# Substitutions in an antibody Fv against a phosphotransferase B domain protein

Our target is the sporulation initiation phosphotransferase B C-terminal domain-containing protein from Bacillaceae.

Target sequence: MTKGSKNWNMVDVISHYRHDWMNRLQLIKGNLSLEKYERVNEIMEEIIIEAQQESRLCNLKAPELAGNLISFGWERHLFSIEYEIVGDTFHLDSLDRNLSAWCKDFFALLDQCAGDRCENQLVLTIEMSEELGQVRFFLDFHGMLNDMQSLHTYFMKLPDHQLSELTITAEEFTAAVIFYTK

Starting Fv, numbered sequentially along each chain: VH: QVQLVQSGGGVVQPRRSLRLSCAASGFKVSEYSMHWVRQAPGKGLEWVAVISGGTDFKYYADSVKGRFTVSRDNSKNTLYLQMNSLRAEDTSVYYCARAIRVLDSSGELTRFFDTWGQGTLVTVSS VL: QPVLTQPPSASGSPGQRVTISCSGSSSDIGTMRVNWYQQLPGTAPKLLIYSNDERPSGVPDRFSGSKSGTSASLAISGLQSEDEAVYYCAASFRIEVGRRVFGGGTKLTVL

Co-folded model of the target and the binder:
């Protein structure tokens, strides 16, 4: 492990990625054996969408951010993530380090705030606008929050121009955090 | 007690420059988003510029972008508006205002101006 | 660019109720929080209502705000002569968060 981040060797990456694909294939095979053909089609469409979003992420010239999101489920966390990239994409090479660092710090905070007796999910919608030179992270969490106060304190300390939306309850939060190119 | 006291207005010729000042007391200008809002004679309020709290991030109305610069001096606890290349349509009373960011009673993020300066008249005439 | 539209004038007699409207030019105003500012003659604006319907300390309860869809309203009950002022609605931009938009203002006359 490198200082400040997890350093994955090639064998570890291949092993984790193979495990993910084997789980997908087992899910399809199980539903086929039960003759649940509509469910199989749904699973296949979900996989295609995930692959398309992964391709969009990998094409942003942001390898640190992409690595963090792709490998998230290979580590133990109290929540799962899904992500979607929308809008007029542009290359994020100038923001990659900042976005990656922010994601790591925020995910660590959310692991501290989330409850461990509930399925927790964070949906990230990454809205990009080349015209405005901005990347907006819409965060939509559903599950259980044991420590809403730490989450509230974190968001309310963000610079005013970086926070556009915020709601927090015990079972969910939504937030919009904005990053700008120079 | 929170107060904004303005100075620096006057009569200037077109294409000249003028600097407005807004001195704060009862709070630190570095901790809040600070805004300039103007009002042409007999007209409504027009938002002009902001400098973000906690950073030097700035936004400008399209009508002044490239000509006006908002800034602050934390050691003097003072907000400034540098107005260059002045035009007749810049004739207005200029207000500074402090923005507040809070969650409302329903838990939604909201922003408003809680404190305004007294206003400073700028007249641009040939 | 969002536009907030207000009637240019309103009037009422002392003791009556007056409503001032504020409508947006885009569907996005439906998710924005609307503020109201009062400007007495010759003075700076003063916060009257924030976040659609919240009243700051020191503002009489005869002032109230509401919002439905893309339209917001300021209501003034028990109208008094000192309520004669210009009233502005305002909102923050959704995309460029630091920016603000004001309505054109409504001049309230107390008859």
């Amino acid at each position: 492990m490198t200082k400040g981040s997890k350093n994955w060797n090639m064998v570890d990456v291949i092993s984790h990625y193979r495990h993910d694909w084997m789980n997908r294939l087992q899910l399809i095979k199980g539903n086929l054996s039960l003759e649940k053909y509509e469910r199989v089609n749904e699973i296949m469409e979900e996989i295609i969408i995930e692959a398309q979003q992964e391709s969009r992420l990998c094409n942003l010239k942001a390898p640190e951010l992409a690595g963090n999101l792709i490998s998230f489920g290979w580590e133990r966390h109290l929540f799962s993530i899904e992500y979607e990239i929308v809008g007029d994409t542009f290359h994020l090479d100038s923001l990659d380090r900042n976005l990656s660092a922010w994601c790591k710090d925020f995910f660590a905070l959310l692991d501290q705030c989330a409850g461990d007796r509930c399925e927790n999910q964070l949906v990230l919608t990454i809205e990009m606008s080349e015209e405005l030179g901005q990347v907006r992270f819409f965060l939509d969490f559903h599950g259980m929050l044991n420590d809403m106060q730490s989450l509230h304190t974190y968001f309310m300390k963000l610079p005013d121009h970086q926070l556009s939306e915020l709601t927090i309850t015990a079972e969910e939060f939504t937030a919009a955090v904005i990053f700008y190119t120079k | 007690q929170v107060q904004l006291v303005q100075s620096g207005g006057g009569v200037v010729q077109p294409r000249r420059s003028l600097r407005l000042s807004c001195a704060a007391s009862g709070f630190k200008v570095s901790e809040y988003s600070m805004h300039w809002v103007r009002q042409a004679p007999g007209k409504g309020l027009e938002w002009v510029a902001v400098i973000s709290g906690g950073t030097d991030f700035k936004y400008y109305a399209d009508s002044v972008k490239g000509r006006f610069t908002v800034s602050r001096d934390n050691s003097k606890n003072t907000l400034y508006l540098q107005m260059n290349s002045l035009r007749a349509e810049d004739t207005s009373v200029y207000y500074c205002a402090r923005a507040i960011r809070v969650l409302d009673s329903s838990g939604e993020l909201t922003r408003f101006f809680d404190t305004w300066g007294q206003g400073t008249l700028v007249t641009v005439s040939s | 660019q969002p536009v907030l539209t207000q009637p240019p004038s309103a009037s009422g007699s002392p003791g009556q109720r007056v409503t001032i409207s504020c409508s947006g030019s885009s569907s996005d105003i439906g998710t924005m929080r609307v503020n109201w500012y009062q400007q007495l003659p010759g003075t700076a604006p003063k916060l009257l209502i924030y976040s659609n319907d919240e009243r700051p300390s020191g503002v009489p309860d005869r002032f109230s705000g509401s919002k439905s869809g893309t339209s917001a309203s300021l209501a003034i009950s028990g109208l008094q002569s000192e309520d004669e002022a210009v009233y502005y609605c305002a909102a923050s931009f959704r995309i460029e968060v630091g920016r603000r938009v004001f309505g054109g203002g409504t001049k309230l006359t107390v008859l």

Every structure and outcome here is a computed prediction, and real binding may differ.

## Trial 1: heavy-chain E108->R, light-chain E96->D

We begin with heavy-chain E108->R and light-chain E96->D. E108 grazes target L166 and T167, and E96 grazes target L132. This variant is predicted to bind about as tightly as the parent sequence, our best design so far, so we keep the parent. R108 skims the same residues and D96 skims target Q134; such marginal contacts probably count for little.

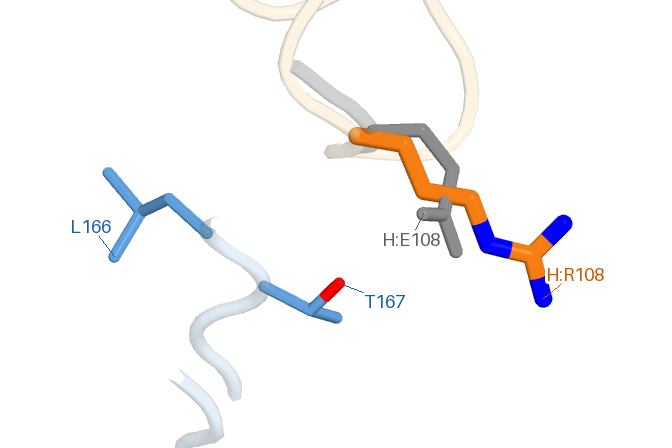
Heavy-chain E108->R beside target L166 and T167, with the old side chain gray, the new one orange and target residues blue. These views use one predicted model apiece and draw its polar contacts as dashes; some don't hold up in repeat predictions, and the text doesn't count them.

## Trial 2: heavy-chain S52->N, light-chain R94->Y

Heavy-chain S52, in CDR-H2, packs against and hydrogen-bonds to target H161. Light-chain R94, in CDR-L3, makes a backbone hydrogen bond to target R136 and a salt bridge to E165. Carrying S52->N and R94->Y, the modelled complex appears far less stable than the parent. No reliable binding position emerges. Losing the salt bridge or crowding H161 could be responsible.

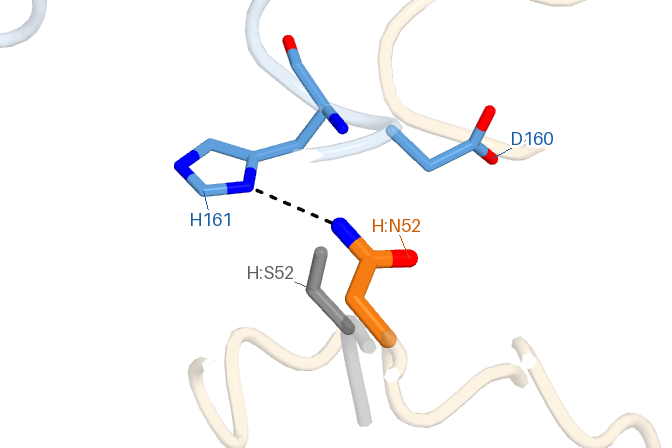
Heavy-chain S52->N with target D160 and H161.

## Trial 3: heavy-chain S52->D, light-chain I95->Y

Now take heavy-chain S52, the partner of target H161, and light-chain I95, which packs against target L132 and makes a backbone hydrogen bond to R136. With S52->D and I95->Y, predicted affinity is gained, and this becomes the parent sequence.

D52 keeps the H161 contacts and adds a hydrogen bond to the backbone of target D160, despite their like charges. Y95 lies against target R136 and makes backbone hydrogen bonds to Q134 and Y180. Either residue could be helping.

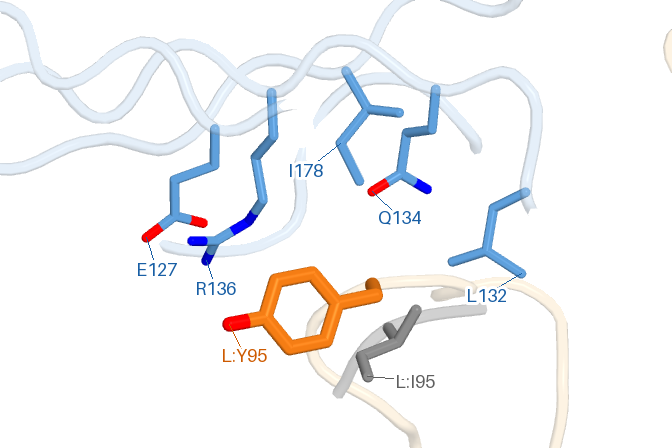
Light-chain I95->Y with target E127, L132, Q134, R136 and I178.

## Trial 4: heavy-chain S33->K

Heavy-chain S33, in CDR-H1, hydrogen-bonds to target D160. We change it by S33->K, and what follows is a large impairment of predicted binding. The model cannot place the Fv with confidence. Lysine complements aspartate in charge, but is probably too long for a spot where serine already reaches.

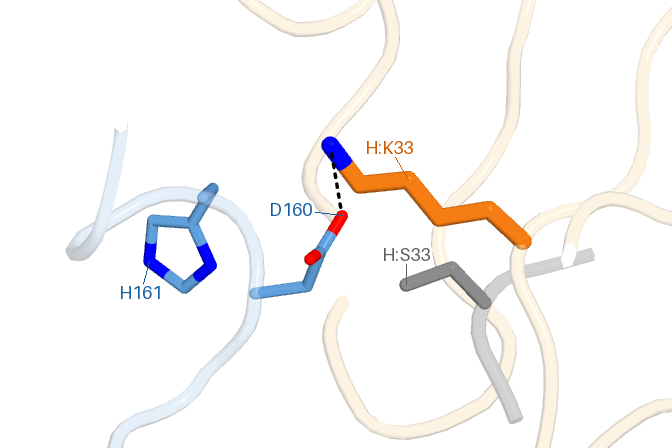
Heavy-chain S33->K with target D160 and H161.

## Trial 5: heavy-chain D52->Q, R101->I

Heavy-chain D52 holds target D160 and H161. Heavy-chain R101, in CDR-H3, forms a salt bridge with D160 and hydrogen-bonds to the backbone of target M156 and L158. The D52->Q, R101->I variant shows a large loss in computed affinity. Its placement is uncertain. Isoleucine cannot supply arginine's polar bonds, though the longer glutamine may share the blame.

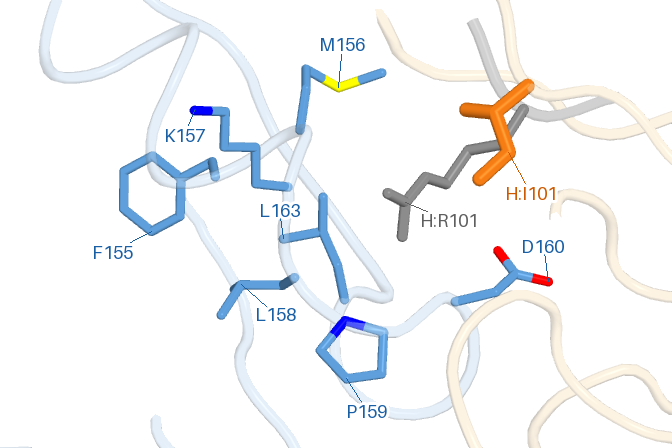
Heavy-chain R101->I, overlaid on the parent's pose, with target F155 through D160 and L163.

## Trial 6: heavy-chain D52->K, R101->Y

The same two heavy-chain residues, both contacting target D160, now undergo D52->K and R101->Y. This variant is expected to bind far less tightly than the parent sequence. Again there is no trustworthy arrangement. Moving the positive charge to position 52 apparently cannot replace the original network.

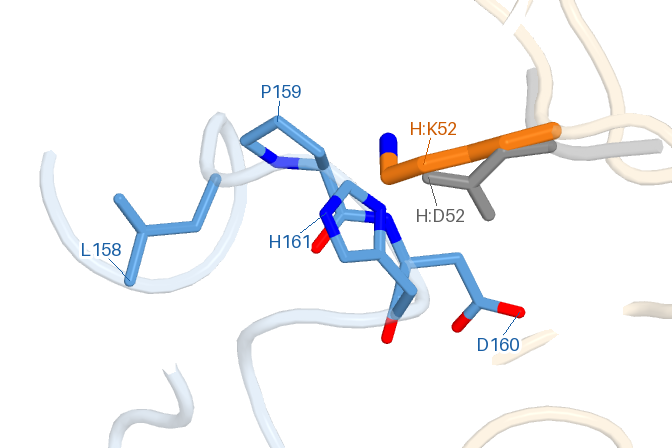
Heavy-chain D52->K, overlaid on the parent's pose, with target L158 through H161.

## Trial 7: heavy-chain S33->K, light-chain E96->Q

Heavy-chain S33 hydrogen-bonds to target D160, while light-chain E96 now rests against target L132. Carrying S33->K and E96->Q, the predicted complex appears much less stable. It has no well-defined geometry. The lysine did this alone, so we learn little about the glutamine.

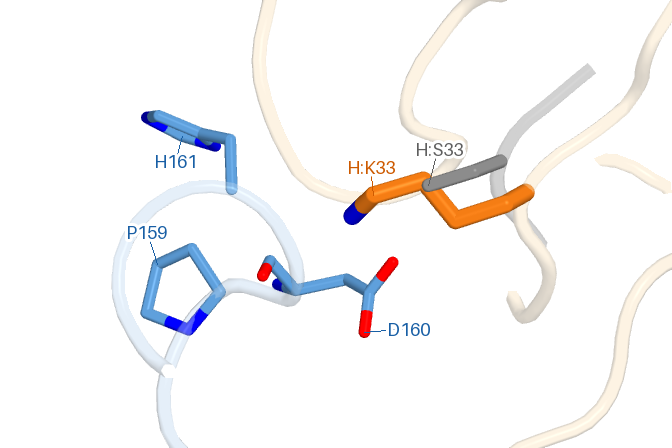
Heavy-chain S33->K with target P159, D160 and H161.

## Trial 8: heavy-chain D52->S

Here heavy-chain D52->S restores the original serine in place of the aspartate bonded to the backbone of target D160 and H161. As a result, predicted affinity is lost. Serine still packs against and hydrogen-bonds to H161, and heavy-chain T55 regains contact with that histidine, but both backbone bonds disappear. So aspartate contributes in its own right, plausibly through those bonds.

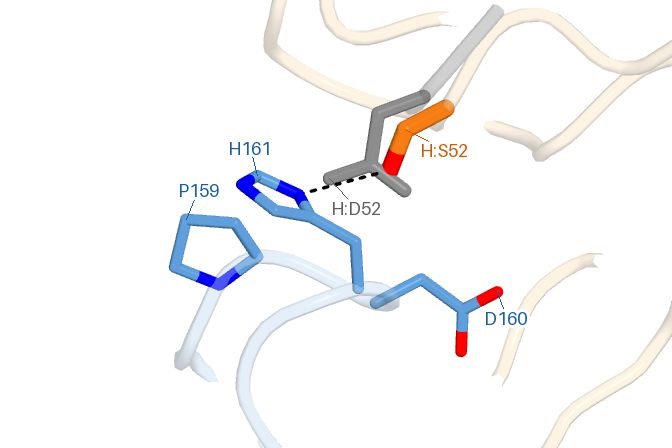
Heavy-chain D52->S with target P159, D160 and H161.

## Trial 9: heavy-chain D52->G

Next, heavy-chain D52->G removes the side chain that engages target D160 and H161. What follows in the model is severely impaired binding. No dependable pose is found. Glycine offers no side-chain hydrogen bonds and may also loosen CDR-H2.

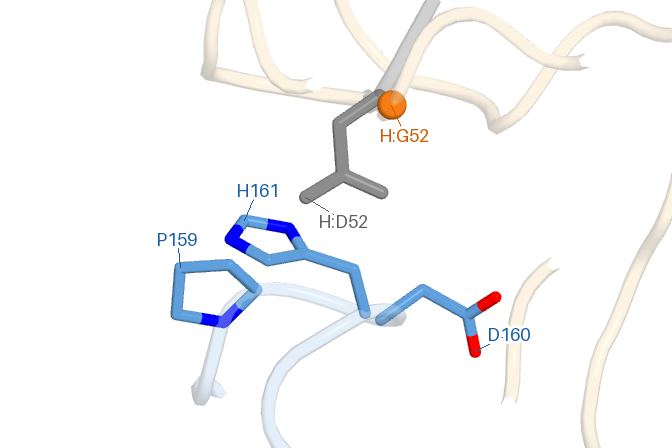
Heavy-chain D52->G with target P159, D160 and H161.

## Trial 10: heavy-chain D52->H, L103->F

Heavy-chain D52 contacts target D160 and H161, and heavy-chain L103 leans on target L166. The D52->H, L103->F variant shows a loss in predicted affinity.

H52 hydrogen-bonds to D160 and packs against H161, while F103 extends its reach to target H152 and M156. But the hydrogen bonds from position 52 to H161 vanish, as does that from heavy-chain R101 to target L158. The extra packing seems not to compensate, though we cannot separate the substitutions.

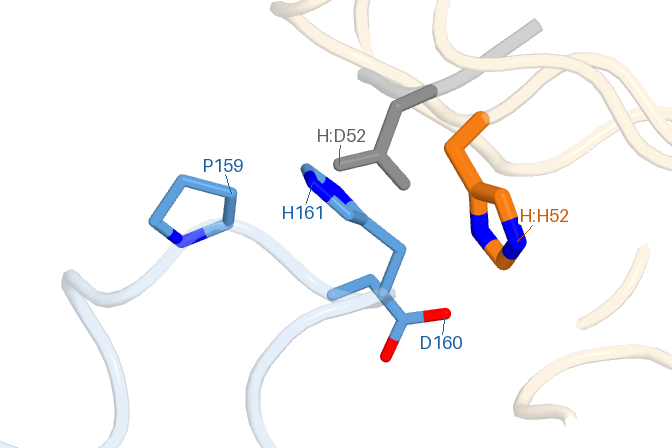
Heavy-chain D52->H with target P159, D160 and H161.

## Trial 11: heavy-chain V102->E

Heavy-chain V102 only brushes target M156. The V102->E variant is predicted to bind more tightly, and becomes the parent sequence. Yet glutamate also just brushes M156, so the contacts do not explain the gain.

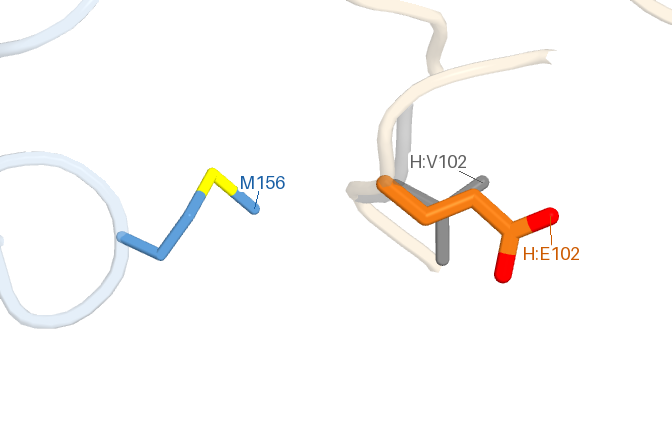
Heavy-chain V102->E with target M156.

## Trial 12: heavy-chain F57->Q

Heavy-chain F57, in CDR-H2, packs against target H161 and Y180. Carrying F57->Q, the modelled complex appears far less stable than the parent. Glutamine still touches H161 but leaves Y180. Heavy-chain Y59 and light-chain Y95 lose their hydrogen bonds to Y180, and heavy-chain D52 loses its bond to the H161 backbone. The ring probably organizes this whole patch.

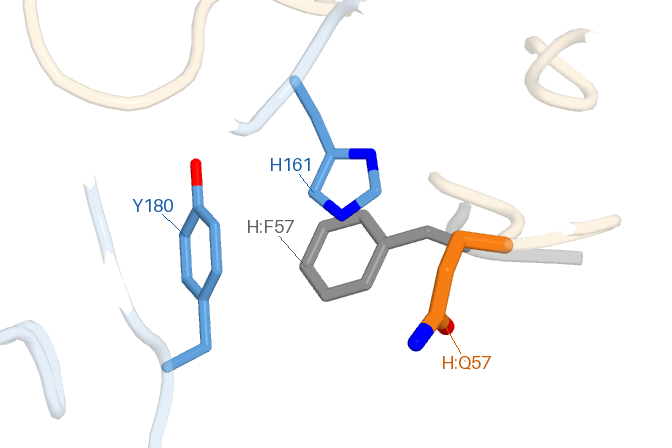
Heavy-chain F57->Q with target H161 and Y180.

## Trial 13: light-chain R94->K, E96->D

In this parent, light-chain R94 sits near the like-charged target R136, and light-chain E96 packs against target L132. With R94->K and E96->D, computed affinity is lost. K94 packs against R136, so any repulsion remains. D96 trades L132 for a hydrogen bond to target Y180, while light-chain Y95 loses its own. Even charge-preserving substitutions seem able to unsettle this loop.

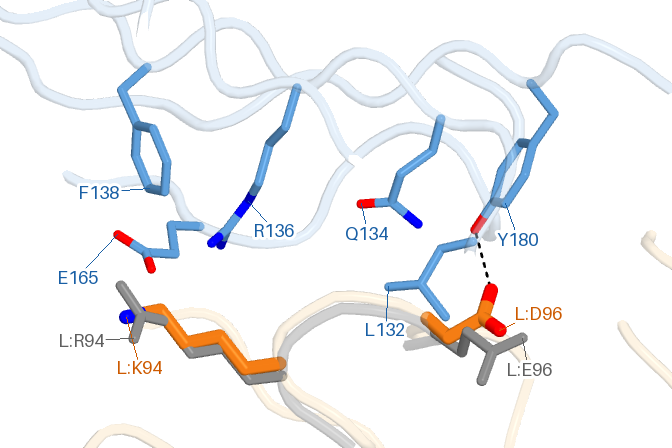
Light-chain R94->K and E96->D with target L132, Q134, R136, F138, E165 and Y180.

## Trial 14: heavy-chain R101->K

Heavy-chain R101 now bonds to the backbone of target M156, L158 and P159, besides its salt bridge to D160. We change it by R101->K, and predicted binding is impaired. Lysine keeps the salt bridge and packs against M156, but of the backbone bonds only that to L158 survives. Charge alone seems insufficient: arginine's broad guanidinium group can donate hydrogen bonds in more directions.

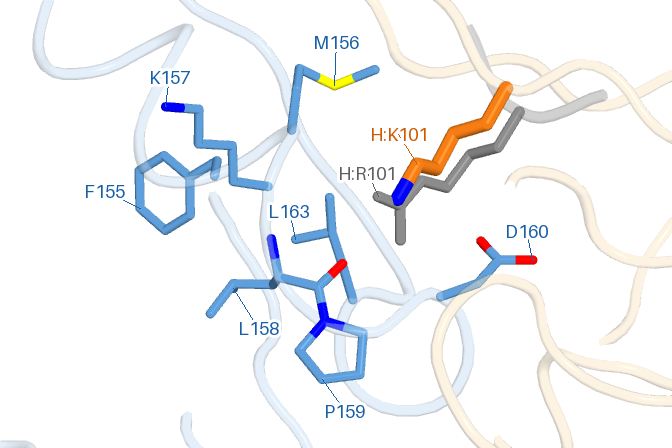
Heavy-chain R101->K with target F155 through D160 and L163.

## Trial 15: heavy-chain Y59->F, R101->T

Heavy-chain Y59 packs against and hydrogen-bonds to target Y180, while heavy-chain R101 grips target D160 and the backbone before it. The Y59->F, R101->T variant shows a loss in modelled affinity. F59 packs against Y180 and H161 without the hydrogen bond, and T101 makes only a hydrogen bond to D160. Given the lysine result, losing arginine is the likelier cause.

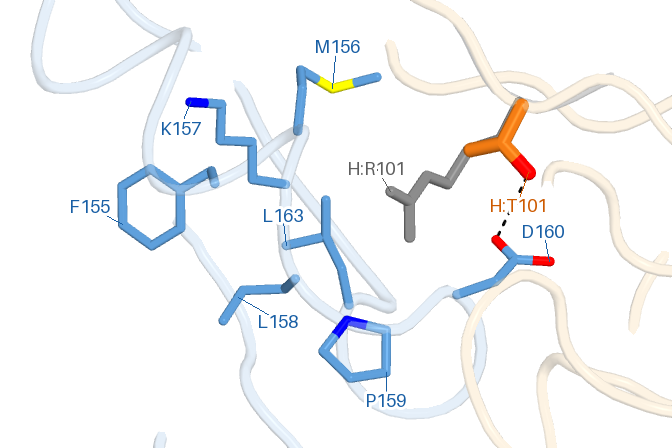
Heavy-chain R101->T with target F155 through D160 and L163.

## Trial 16: heavy-chain Y59->F, light-chain G98->Q

Heavy-chain Y59 contacts target Y180, whereas light-chain G98 has no consistent partner. The variant with Y59->F and G98->Q is predicted to bind more tightly, and becomes the parent sequence.

F59 packs against target H161 and Y180, and Q98 hydrogen-bonds to target D160 and packs against H161. Heavy-chain R101 gains a bond to the D160 backbone as heavy-chain D52 loses one, and light-chain Y95 lets go of Y180. Enclosing the target loop more fully may explain the gain, but neither substitution is tested alone.

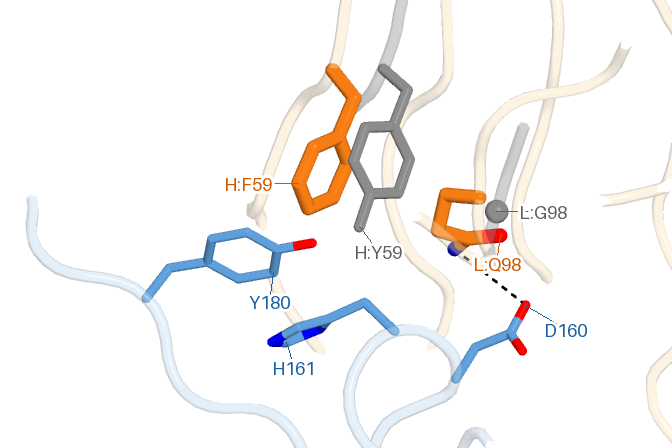
Heavy-chain Y59->F and light-chain G98->Q with target D160, H161 and Y180.

## Trial 17: heavy-chain G107->L

Heavy-chain G107 skims target L166 and T167. Carrying G107->L, the predicted complex appears about as stable as the parent, which we keep. Leucine makes the same glancing contacts, so its bulk probably goes unused.

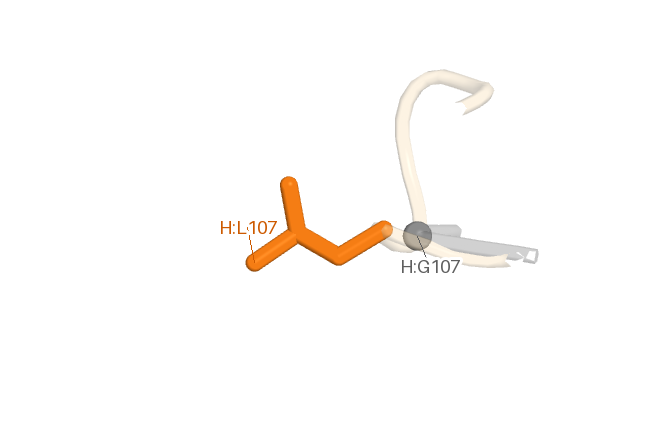
Close-up of heavy-chain G107->L, with no target residue near enough to draw.

## What this target wants from a binder

The best design comes from trial 16. It carries heavy-chain S52->D, Y59->F and V102->E, with light-chain I95->Y and G98->Q. It is predicted to bind far better than the starting Fv, with a confidently modelled interface.

Final sequence: VH: QVQLVQSGGGVVQPRRSLRLSCAASGFKVSEYSMHWVRQAPGKGLEWVAVIDGGTDFKFYADSVKGRFTVSRDNSKNTLYLQMNSLRAEDTSVYYCARAIRELDSSGELTRFFDTWGQGTLVTVSS VL: QPVLTQPPSASGSPGQRVTISCSGSSSDIGTMRVNWYQQLPGTAPKLLIYSNDERPSGVPDRFSGSKSGTSASLAISGLQSEDEAVYYCAASFRYEVQRRVFGGGTKLTVL

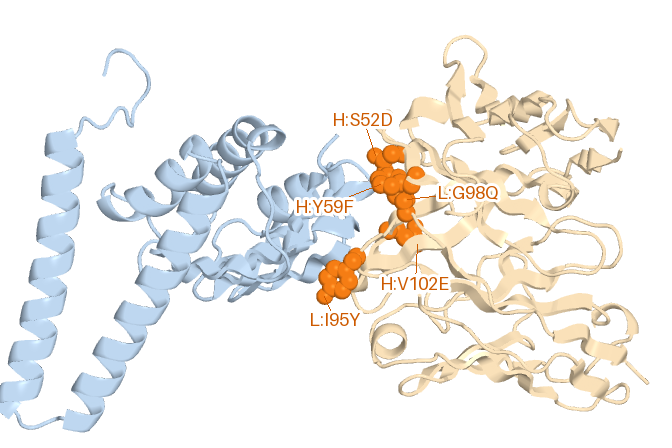
The final complex, with the target pale blue, the binder pale orange and side chains that differ from the start as orange spheres.

The predictions favor surrounding target D160 and H161. For D160, that means a small polar heavy-chain S33 and an arginine at heavy-chain 101 that also bonds to the neighboring backbone. Heavy-chain R111, never varied, adds another salt bridge. For H161, they favor a short hydrogen-bond acceptor at heavy-chain 52, with aspartate the best tried, and an aromatic ring at heavy-chain 57 that also reaches target Y180. Heavy-chain F59 and light-chain Q98 are favored as a pair.

Around this core, heavy-chain L103 and L109 give hydrophobic cover to target M156, light-chain R94 pairs with target E165, and light-chain Y95 lies against target R136. Glutamate is favored at heavy-chain 102 for reasons unclear, while heavy-chain 107 and 108 seem to matter little.

On the heavy chain, the predictions argue against lysine at 33, glycine at 52, and giving up R101 or the ring at 57. Here a matching charge appears useful only when the side chain also has the reach and shape to fit.